# Tuning a Minibinder Against Alba

Our target is the DNA/RNA-binding protein Alba, from the TACK group.

Target sequence: MTEEKQEKEAAPKEEEKPQPKTPSPSENIVLIGKKPVMNYVVACLTFFNSGAKKVIVKARGRAISRAVDTVELLRRAFVKDVQLQNITIGTEEVTRAEGQKANVSSIEIALVKP

Starting binder: DPLAYFLQDGGESLFDPSQFKVISGIMSKTQKLNFLNVLIEQYENTILEAKFFKRRTKSKKDLKEIKDIEKRAKKYKKKAKKLKKKVEAQ

Here is the predicted structure of the unmutated complex.
């Protein structure tokens, strides 16, 4: 038996299209999952258009490249004055189906408007 | 494996432009045009990659997937261009 259990993809994503419904009121966090990059760009834009000064983009495993793509598209095409305050990489333990645990790479990108 | 990566992204990373009307409600006209331009660029890149892999792939199963992705990208590009013209006319 091989230990080729795949890591679970990034944390659960929004199930609906980005829209102004009940975003997390205590945190401006966009969790990158399997949806198209442009969905996450809209999520970030929604936070900034609502007056947020800081948005945190988080991703794990294979979602990390999507997070970078999201941030760069947002900056290039929508919020050109946004700044990268901080980029943190790390390792997170995730629980897979059936309770199995695995370590996955993670990234957190803090975006601020001046 | 570049082909495996392409097959995975082509299925999951292609934005369906039918969603544009709903999600663009918060956007200015300029932001709508930028969004649609980025989409068109993404579809064009997918079409080019699909043509590249079609020439290098012998598996019938993989060729069918590549062609399906290319067809969807071409359809989405056409829709995005029509949406762009509508936004430009406003």
């Amino acid at each position: 038996m091989t230990e080729e259990k795949q890591e679970k993809e990034a944390a659960p994503k929004e199930e609906e299209k980005p829209q102004p419904k009940t975003p997390s009121p205590s945190e401006n966090i966009v969790l990158i999952g399997k949806k198209p990059v442009m969905n996450y760009v809209v999520a970030c834009l929604t936070f900034f258009n609502s007056g947020a000064k800081k948005v945190i983009v988080k991703a794990r495993g294979r979602a990390i490249s999507r997070a970078v793509d999201t941030v760069e598209l947002l900056r290039r095409a929508f919020v050109k004055d946004v700044q990268l305050q901080n980029i943190t990489i790390g390792t997170e333990e995730v629980t897979r189906a059936e309770g199995q645990k695995a370590n996955v790479s993670s990234i957190e990108i803090a975006l601020v408007k001046p | 494996d570049p082909l495996a990566y392409f097959l995975q992204d082509g299925g999951e990373s292609l934005f369906d432009p039918s969603q544009f009307k709903v999600i663009s409600g918060i956007m200015s006209k300029t932001q709508k045009l930028n969004f649609l331009n980025v989409l068109i660029e993404q579809y064009e890149n997918t079409i080019l990659e699909a043509k590249f892999f079609k020439r290098r792939t012998k598996s019938k199963k993989d060729l069918k997937e590549i062609k399906d992705i290319e067809k969807r990208a071409k359809k989405y590009k056409k829709k995005a261009k029509k949406l762009k013209k509508k936004v430009e006319a406003q």

Every structure here is a model, and every binding outcome is a prediction drawn from the modelled interface, with nothing measured.

## Step 1: Leu14 to Ile, Phe15 to Glu

We begin in a loop of the binder, changing Leu14 to Ile and Phe15 to Glu. This variant is predicted to bind far more weakly than the baseline, our best design so far, which for now is the starting one.

Leu14 only grazes target Pro36, while Phe15 rests against target Pro36, Met38 and Asn39. The variant cannot be placed reliably on Alba. Putting a charge on that largely nonpolar patch is the likelier cause, though the two mutations are not separated.

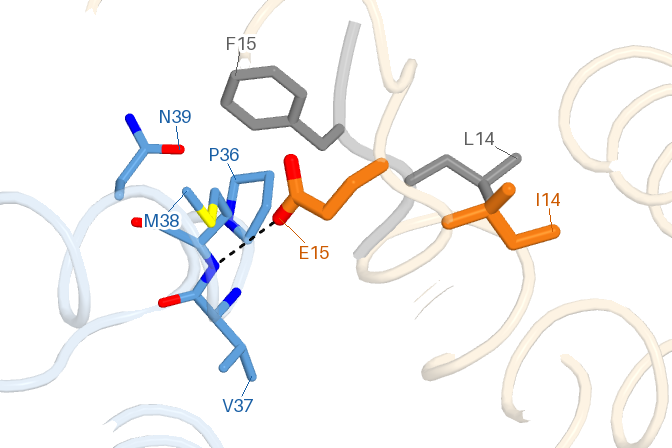
Phe15 to Glu and Leu14 to Ile near target Pro36, Met38 and Asn39, with old side chains gray, new ones orange and target residues blue. These views use one predicted model apiece and draw its polar contacts as dashes; only those that persist from model to model count as bonds in the text.

## Step 2: Gln31 to Trp, Phe35 to Leu

Changing Gln31 to Trp and Phe35 to Leu, both in the binder's third helix, leaves it a much weaker predicted binder.

In the baseline, Gln31 touches target Leu45, and Phe35 spans target Met38, Val42 and Phe78. No convincing complex emerges for the variant. Leucine may underfill the space the ring occupies, or tryptophan may crowd its neighbours.

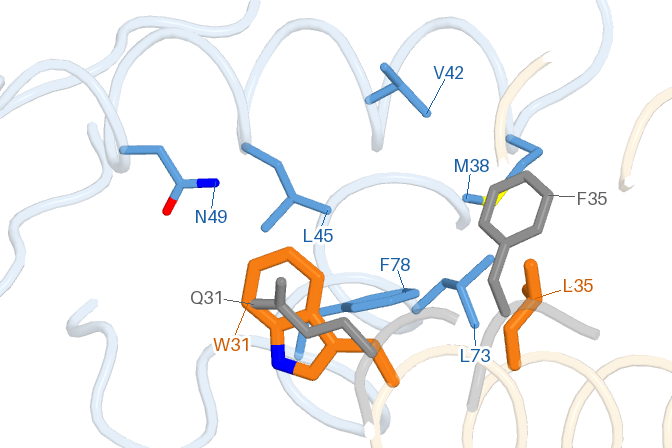
Phe35 to Leu and Gln31 to Trp beside target Met38, Val42, Leu45 and Phe78.

## Step 3: Gln8 to Leu, Gln42 to Asn

With Gln8 to Leu in the first helix and Gln42 to Asn in the third, the binder is expected to underperform the baseline badly.

Gln8 hydrogen-bonds to target Arg62, which a leucine side chain cannot do. Gln42 only just reaches target Met38 and Leu73, and asparagine is shorter still. Either could matter, and the variant's placement is too uncertain to tell.

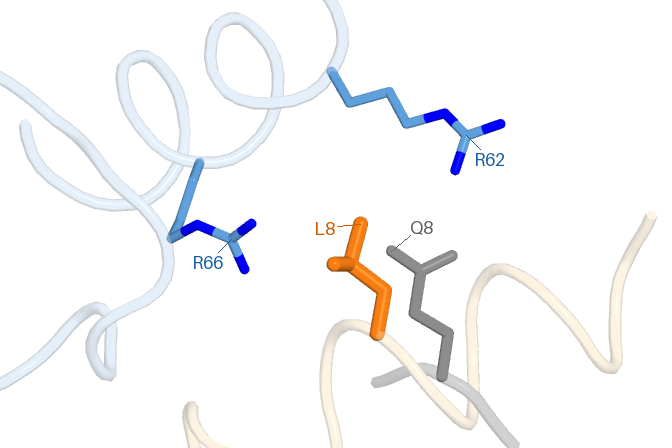
Gln8 to Leu near target Arg62 and Arg66.

## Step 4: Leu39 to Phe

Now a single mutation in the third helix, Leu39 to Phe. The computed verdict is strongly detrimental.

Leu39 sits against target Met38, and with phenylalanine there the model finds no dependable binding arrangement. Both side chains are hydrophobic, so the trouble is probably shape: a broad, rigid ring may not fit where leucine does.

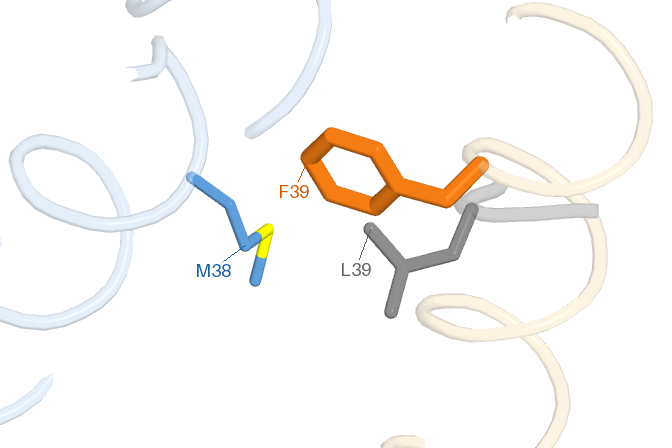
Leu39 to Phe next to target Met38.

## Step 5: Ile23 to Val

In the binder's second helix we trim Ile23 to Val, and predicted binding goes up.

Both side chains lie against target Val42, so the contacts do not explain the gain. Perhaps one less carbon lets the helix settle more comfortably. Val23 enters the baseline.

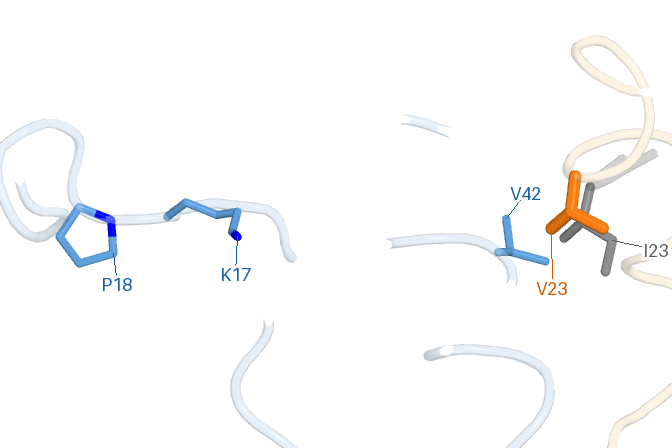
Ile23 to Val with target Val42, Lys17 and Pro18.

## Step 6: Val22 to Gly, Val38 to Ile, Gln42 to Met

Here we change Val22 to Gly in the second helix, plus Val38 to Ile and Gln42 to Met in the third. This variant is a stronger predicted binder than the baseline.

The binder's Val38 touches target Met38 and Leu73, and isoleucine keeps those while reaching target Phe78 too. The binder's Met42 settles against target Met38, which glutamine only brushed. Position 22 has no lasting contact either way, and elsewhere binder Ser13 gains a hydrogen bond to target Arg66.

Fuller coverage of the hydrophobic surface is a plausible explanation, but the credit belongs to the group. All three mutations carry forward.

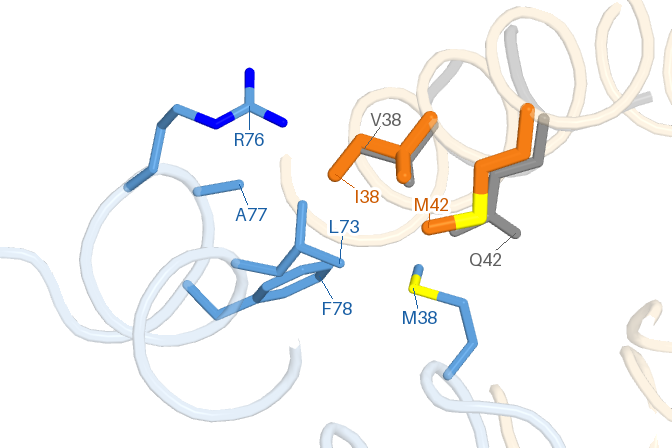
Val38 to Ile and Gln42 to Met facing target Met38, Leu73 and Phe78.

## Step 7: Ile26 to Lys, Phe35 to Ile

Ile26 to Lys in the second helix, together with Phe35 to Ile, leaves the binder far weaker in the prediction.

Ile26 covers target Leu45 and Thr46, and its backbone hydrogen-bonds to target Asn49. The variant has no trustworthy bound structure. Lysine could in principle keep the backbone bond, but it brings charge to a nonpolar contact, while isoleucine lacks the breadth of Phe35. Both are suspects.

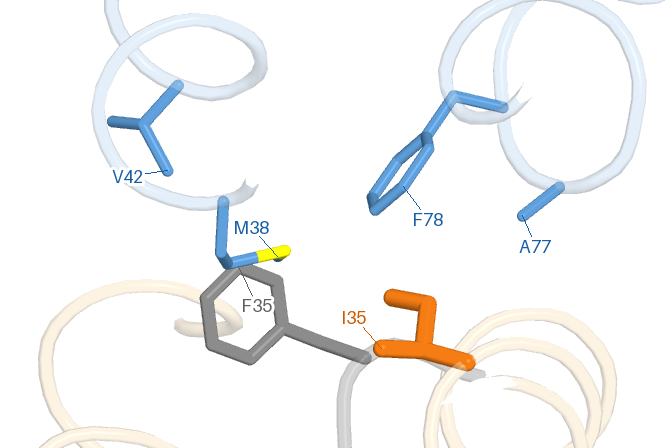
Phe35 to Ile near target Met38, Val42 and Phe78.

## Step 8: Gln8 to Val, Phe15 to Leu, Gln31 to Ala

With Gln8 to Val, Phe15 to Leu and Gln31 to Ala in place, the modelled binder falls well behind the baseline.

In this baseline Gln8 only skims target Arg62, but Gln31 now leans on target Phe78 and hydrogen-bonds to its backbone. Alanine cannot supply that bond, and leucine offers less surface than Phe15 to target Pro36, Met38 and Asn39. The variant does not dock convincingly, so we cannot apportion the loss.

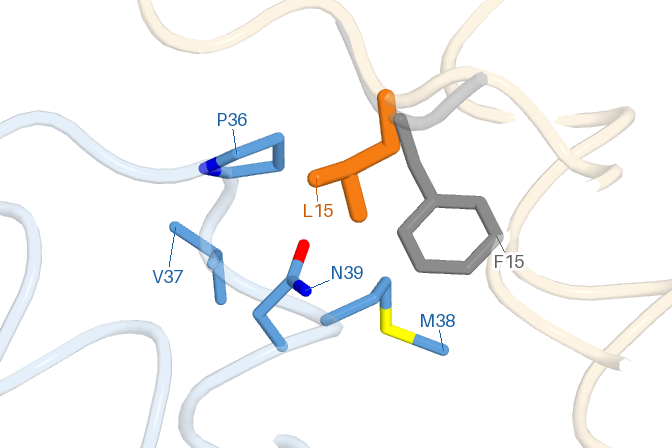
Phe15 to Leu near target Pro36, Met38 and Asn39, with the variant laid onto the earlier design's pose.

## Step 9: Phe15 to Leu, Asn34 to Lys

We pair Phe15 to Leu with Asn34 to Lys in the third helix. The predicted effect is severely detrimental.

The binder's Asn34 hydrogen-bonds to the backbone of target Ala77, a geometry that long, flexible lysine may struggle to reproduce. Again the binding mode is unresolved. A pattern suggests that the Phe15 ring matters, although each replacement has come with other mutations.

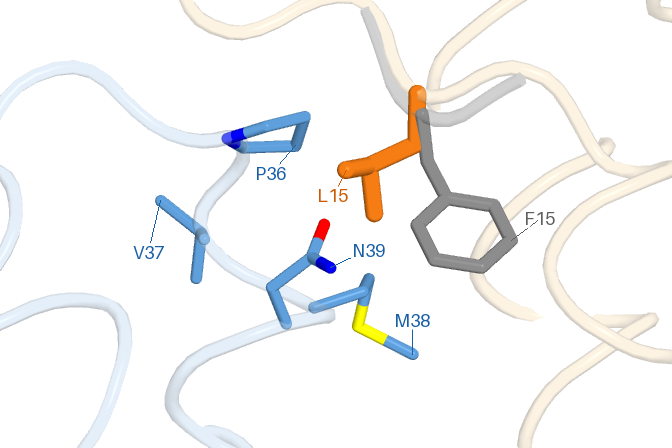
Phe15 to Leu beside target Pro36, Met38 and Asn39, with the variant overlaid on the earlier design's pose.

## Step 10: Leu14 to Phe, Phe35 to Tyr

Next come Leu14 to Phe and Phe35 to Tyr, and predicted binding goes down sharply.

The model cannot settle on a complex. Tyrosine keeps the ring but adds a hydroxyl, which may find no partner among target Met38, Val42 and Phe78. Alternatively, extra bulk at position 14, which hardly meets target Pro36, may disturb the binder's loop.

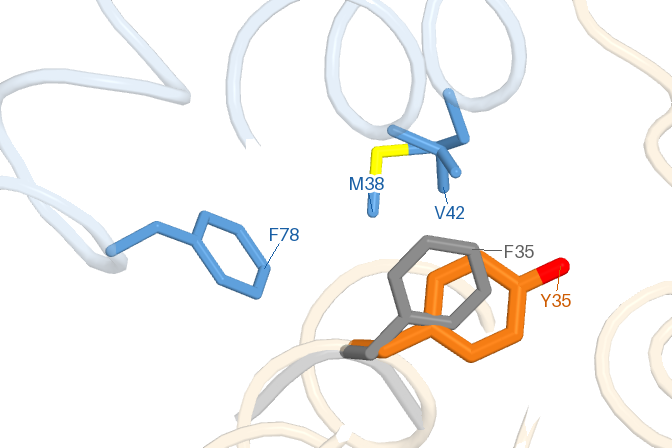
Phe35 to Tyr by target Met38, Val42 and Phe78, with the variant laid onto the earlier design's pose.

## Step 11: Ile38 to Lys

The Ile38 to Lys variant of the binder is predicted to be much weaker than the baseline.

This time we have a bound structure to examine. Lysine still touches target Met38 and Leu73 but loses target Phe78. Its carbon chain can partly imitate a hydrophobic residue, yet its charged tip is probably costly here. As a lone mutation, it ties the loss directly to this position.

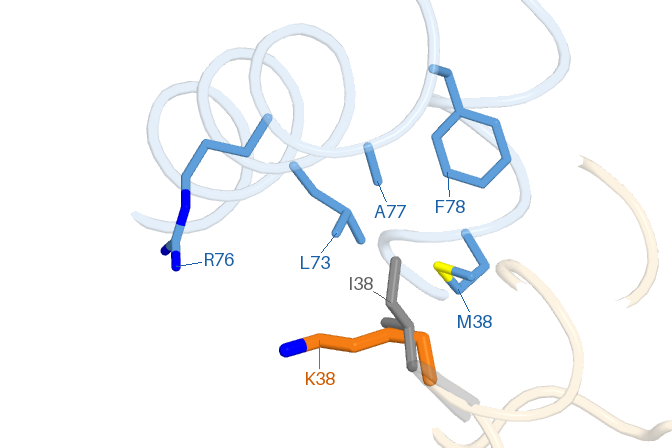
Ile38 to Lys among target Met38, Leu73, Arg76 and Phe78.

## Step 12: Gln19 to Glu, Lys32 to Arg

Gln19 to Glu in the second helix and Lys32 to Arg in the third leave the binder with stronger predicted binding.

Position 19 just grazes target Asn39 before and after, and neither residue at 32 holds a contact with Alba. What is new is that binder Met27 reaches target Phe78. The effect may be indirect, as the mutated residues' own contacts do not account for it. Both mutations join the baseline.

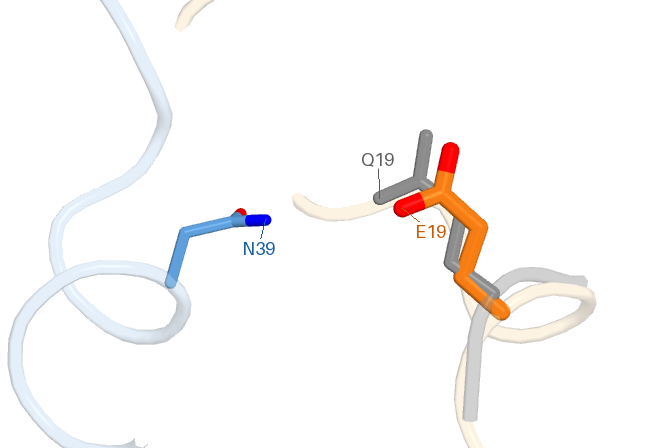
Gln19 to Glu near target Asn39.

## Step 13: Ser59 to Asp

With Ser59 to Asp in one of its loops, the binder is expected to roughly match the baseline.

Neither serine nor aspartate engages the target, so the new charge presumably faces solvent. We keep Ser59.

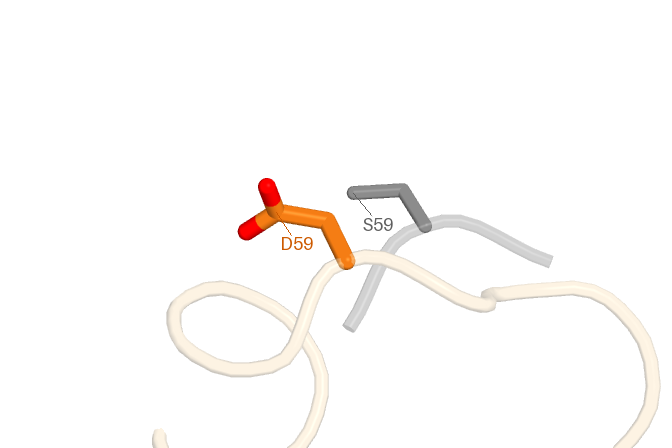
Ser59 to Asp, with no target residue close enough to be drawn.

## Step 14: Asp9 to Asn, Ile38 to Val

We change Asp9 to Asn in the first helix and return Ile38 to Val. The computed result is heavily detrimental.

Asp9 forms a salt bridge with target Arg66, which neutral asparagine reduces to a hydrogen bond. Valine keeps target Met38 and Leu73 but falls short of target Phe78. Elsewhere, binder Gln8 loses its hydrogen bond to target Arg62, and binder Met27 leaves target Leu45. Polar and hydrophobic contacts erode together, so neither mutation can be blamed alone.

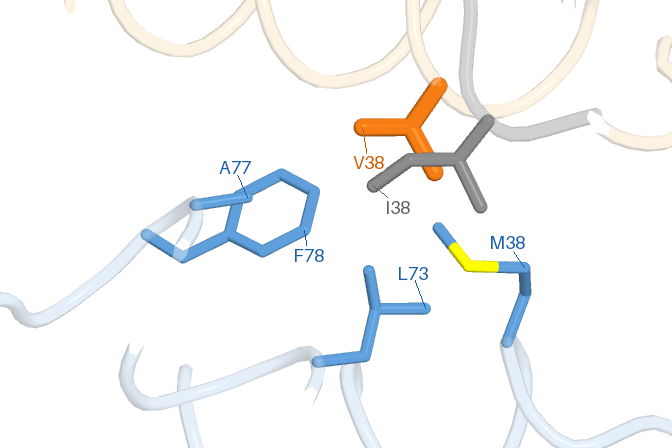
Ile38 to Val facing target Met38, Leu73 and Phe78.

## Step 15: Tyr5 to Phe

When we change Tyr5 to Phe in the first helix, predicted binding stays about where it is.

Either ring rests against target Arg62, suggesting that the hydroxyl adds little. The baseline keeps Tyr5.

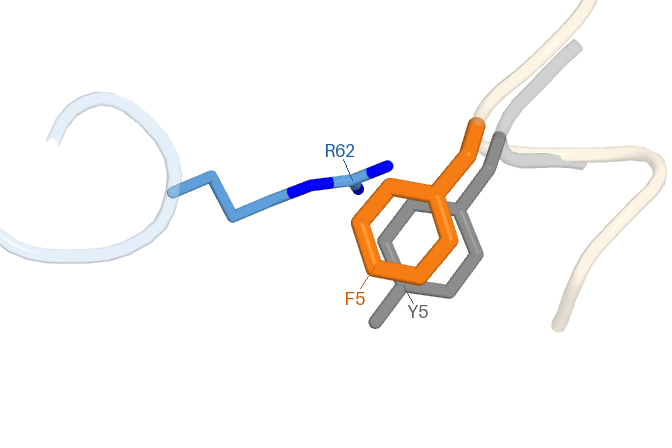
Tyr5 to Phe against target Arg62.

## Step 16: Glu12 to Trp, Phe35 to Tyr

The variant combining Glu12 to Trp with Phe35 to Tyr is a far weaker predicted binder than the baseline.

Glu12, in the binder's loop, lies at the fringe of target Lys34, Lys35 and Pro36. Tryptophan adds bulk and removes a negative charge near those lysines, and no credible complex results. Tyr35 has now accompanied a large predicted loss with different partners, which casts suspicion on its hydroxyl without isolating it.

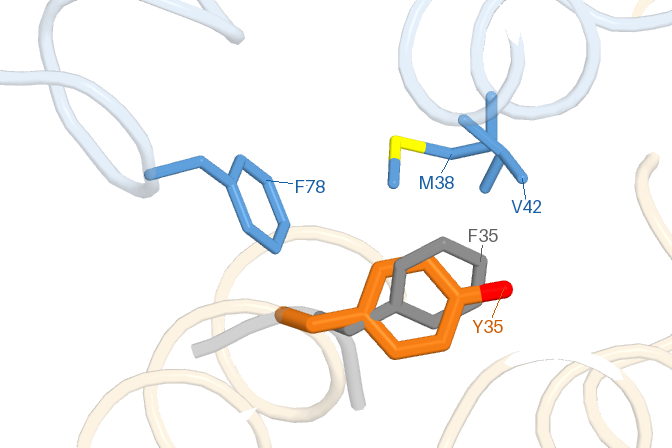
Phe35 to Tyr near target Met38, Val42 and Phe78.

## Step 17: Asp9 to Glu, Glu19 to Gly, Gln31 to Met

Changing Asp9 to Glu, Glu19 to Gly and Gln31 to Met leaves the binder much weaker by prediction.

The variant has no well-defined position on Alba, so we can only reason from chemistry. Glutamate keeps its charge, but its extra length may misalign the salt bridge to target Arg66. Glycine, replacing a slight contact with target Asn39, may loosen the second helix. Methionine cannot reproduce glutamine's hydrogen bond to the backbone of target Phe78.

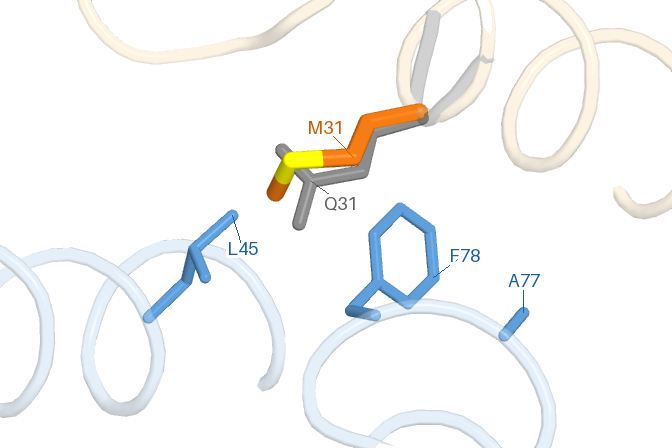
Gln31 to Met near target Leu45, Ala77 and Phe78, with the variant laid onto the earlier design's pose.

## The final design

Our best design is the baseline from step 12: DPLAYFLQDGGESLFDPSEFKGVSGIMSKTQRLNFLNILIEMYENTILEAKFFKRRTKSKKDLKEIKDIEKRAKKYKKKAKKLKKKVEAQ

It carries Gln19 to Glu, Val22 to Gly, Ile23 to Val, Lys32 to Arg, Val38 to Ile and Gln42 to Met. It is predicted to bind far better than the starting design, and its interface is modelled with confidence.

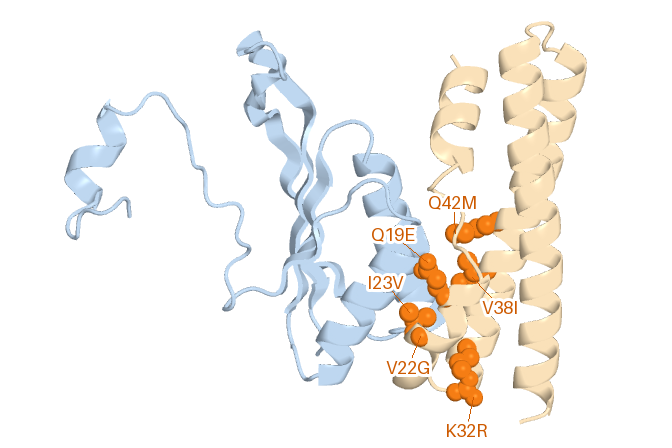
The whole final complex, with the target pale blue, the binder pale orange and the side chains that differ from the start as orange spheres.

## What Alba wants from a binder

The predictions favor close-fitting hydrophobic cover of target Met38, Val42, Leu45, Leu73 and Phe78. The binder's third helix supplies much of it, with phenylalanine at 35, isoleucine at 38, leucine at 39 and methionine at 42. Binder Phe15 covers target Pro36, Met38 and Asn39, a small valine at 23 suits target Val42, and binder Ile26 and Met27 extend the cover over target Leu45.

Around that patch, the models favor precisely placed polar groups. Binder Gln31 and Asn34 hydrogen-bond to the backbone of target Phe78 and Ala77, respectively. Binder Asp9 pairs with target Arg66, while Gln8 and an aromatic ring at binder position 5 meet target Arg62.

The clearest things to avoid, judged by single mutations, are lysine at binder position 38 and a bulky ring at 39. Every variant replacing Phe15, Gln31 or Phe35 is also predicted to bind far worse, though always with other mutations present. Overall, the predictions favor keeping those residues and the polar anchors, and making modest adjustments to the fit around them.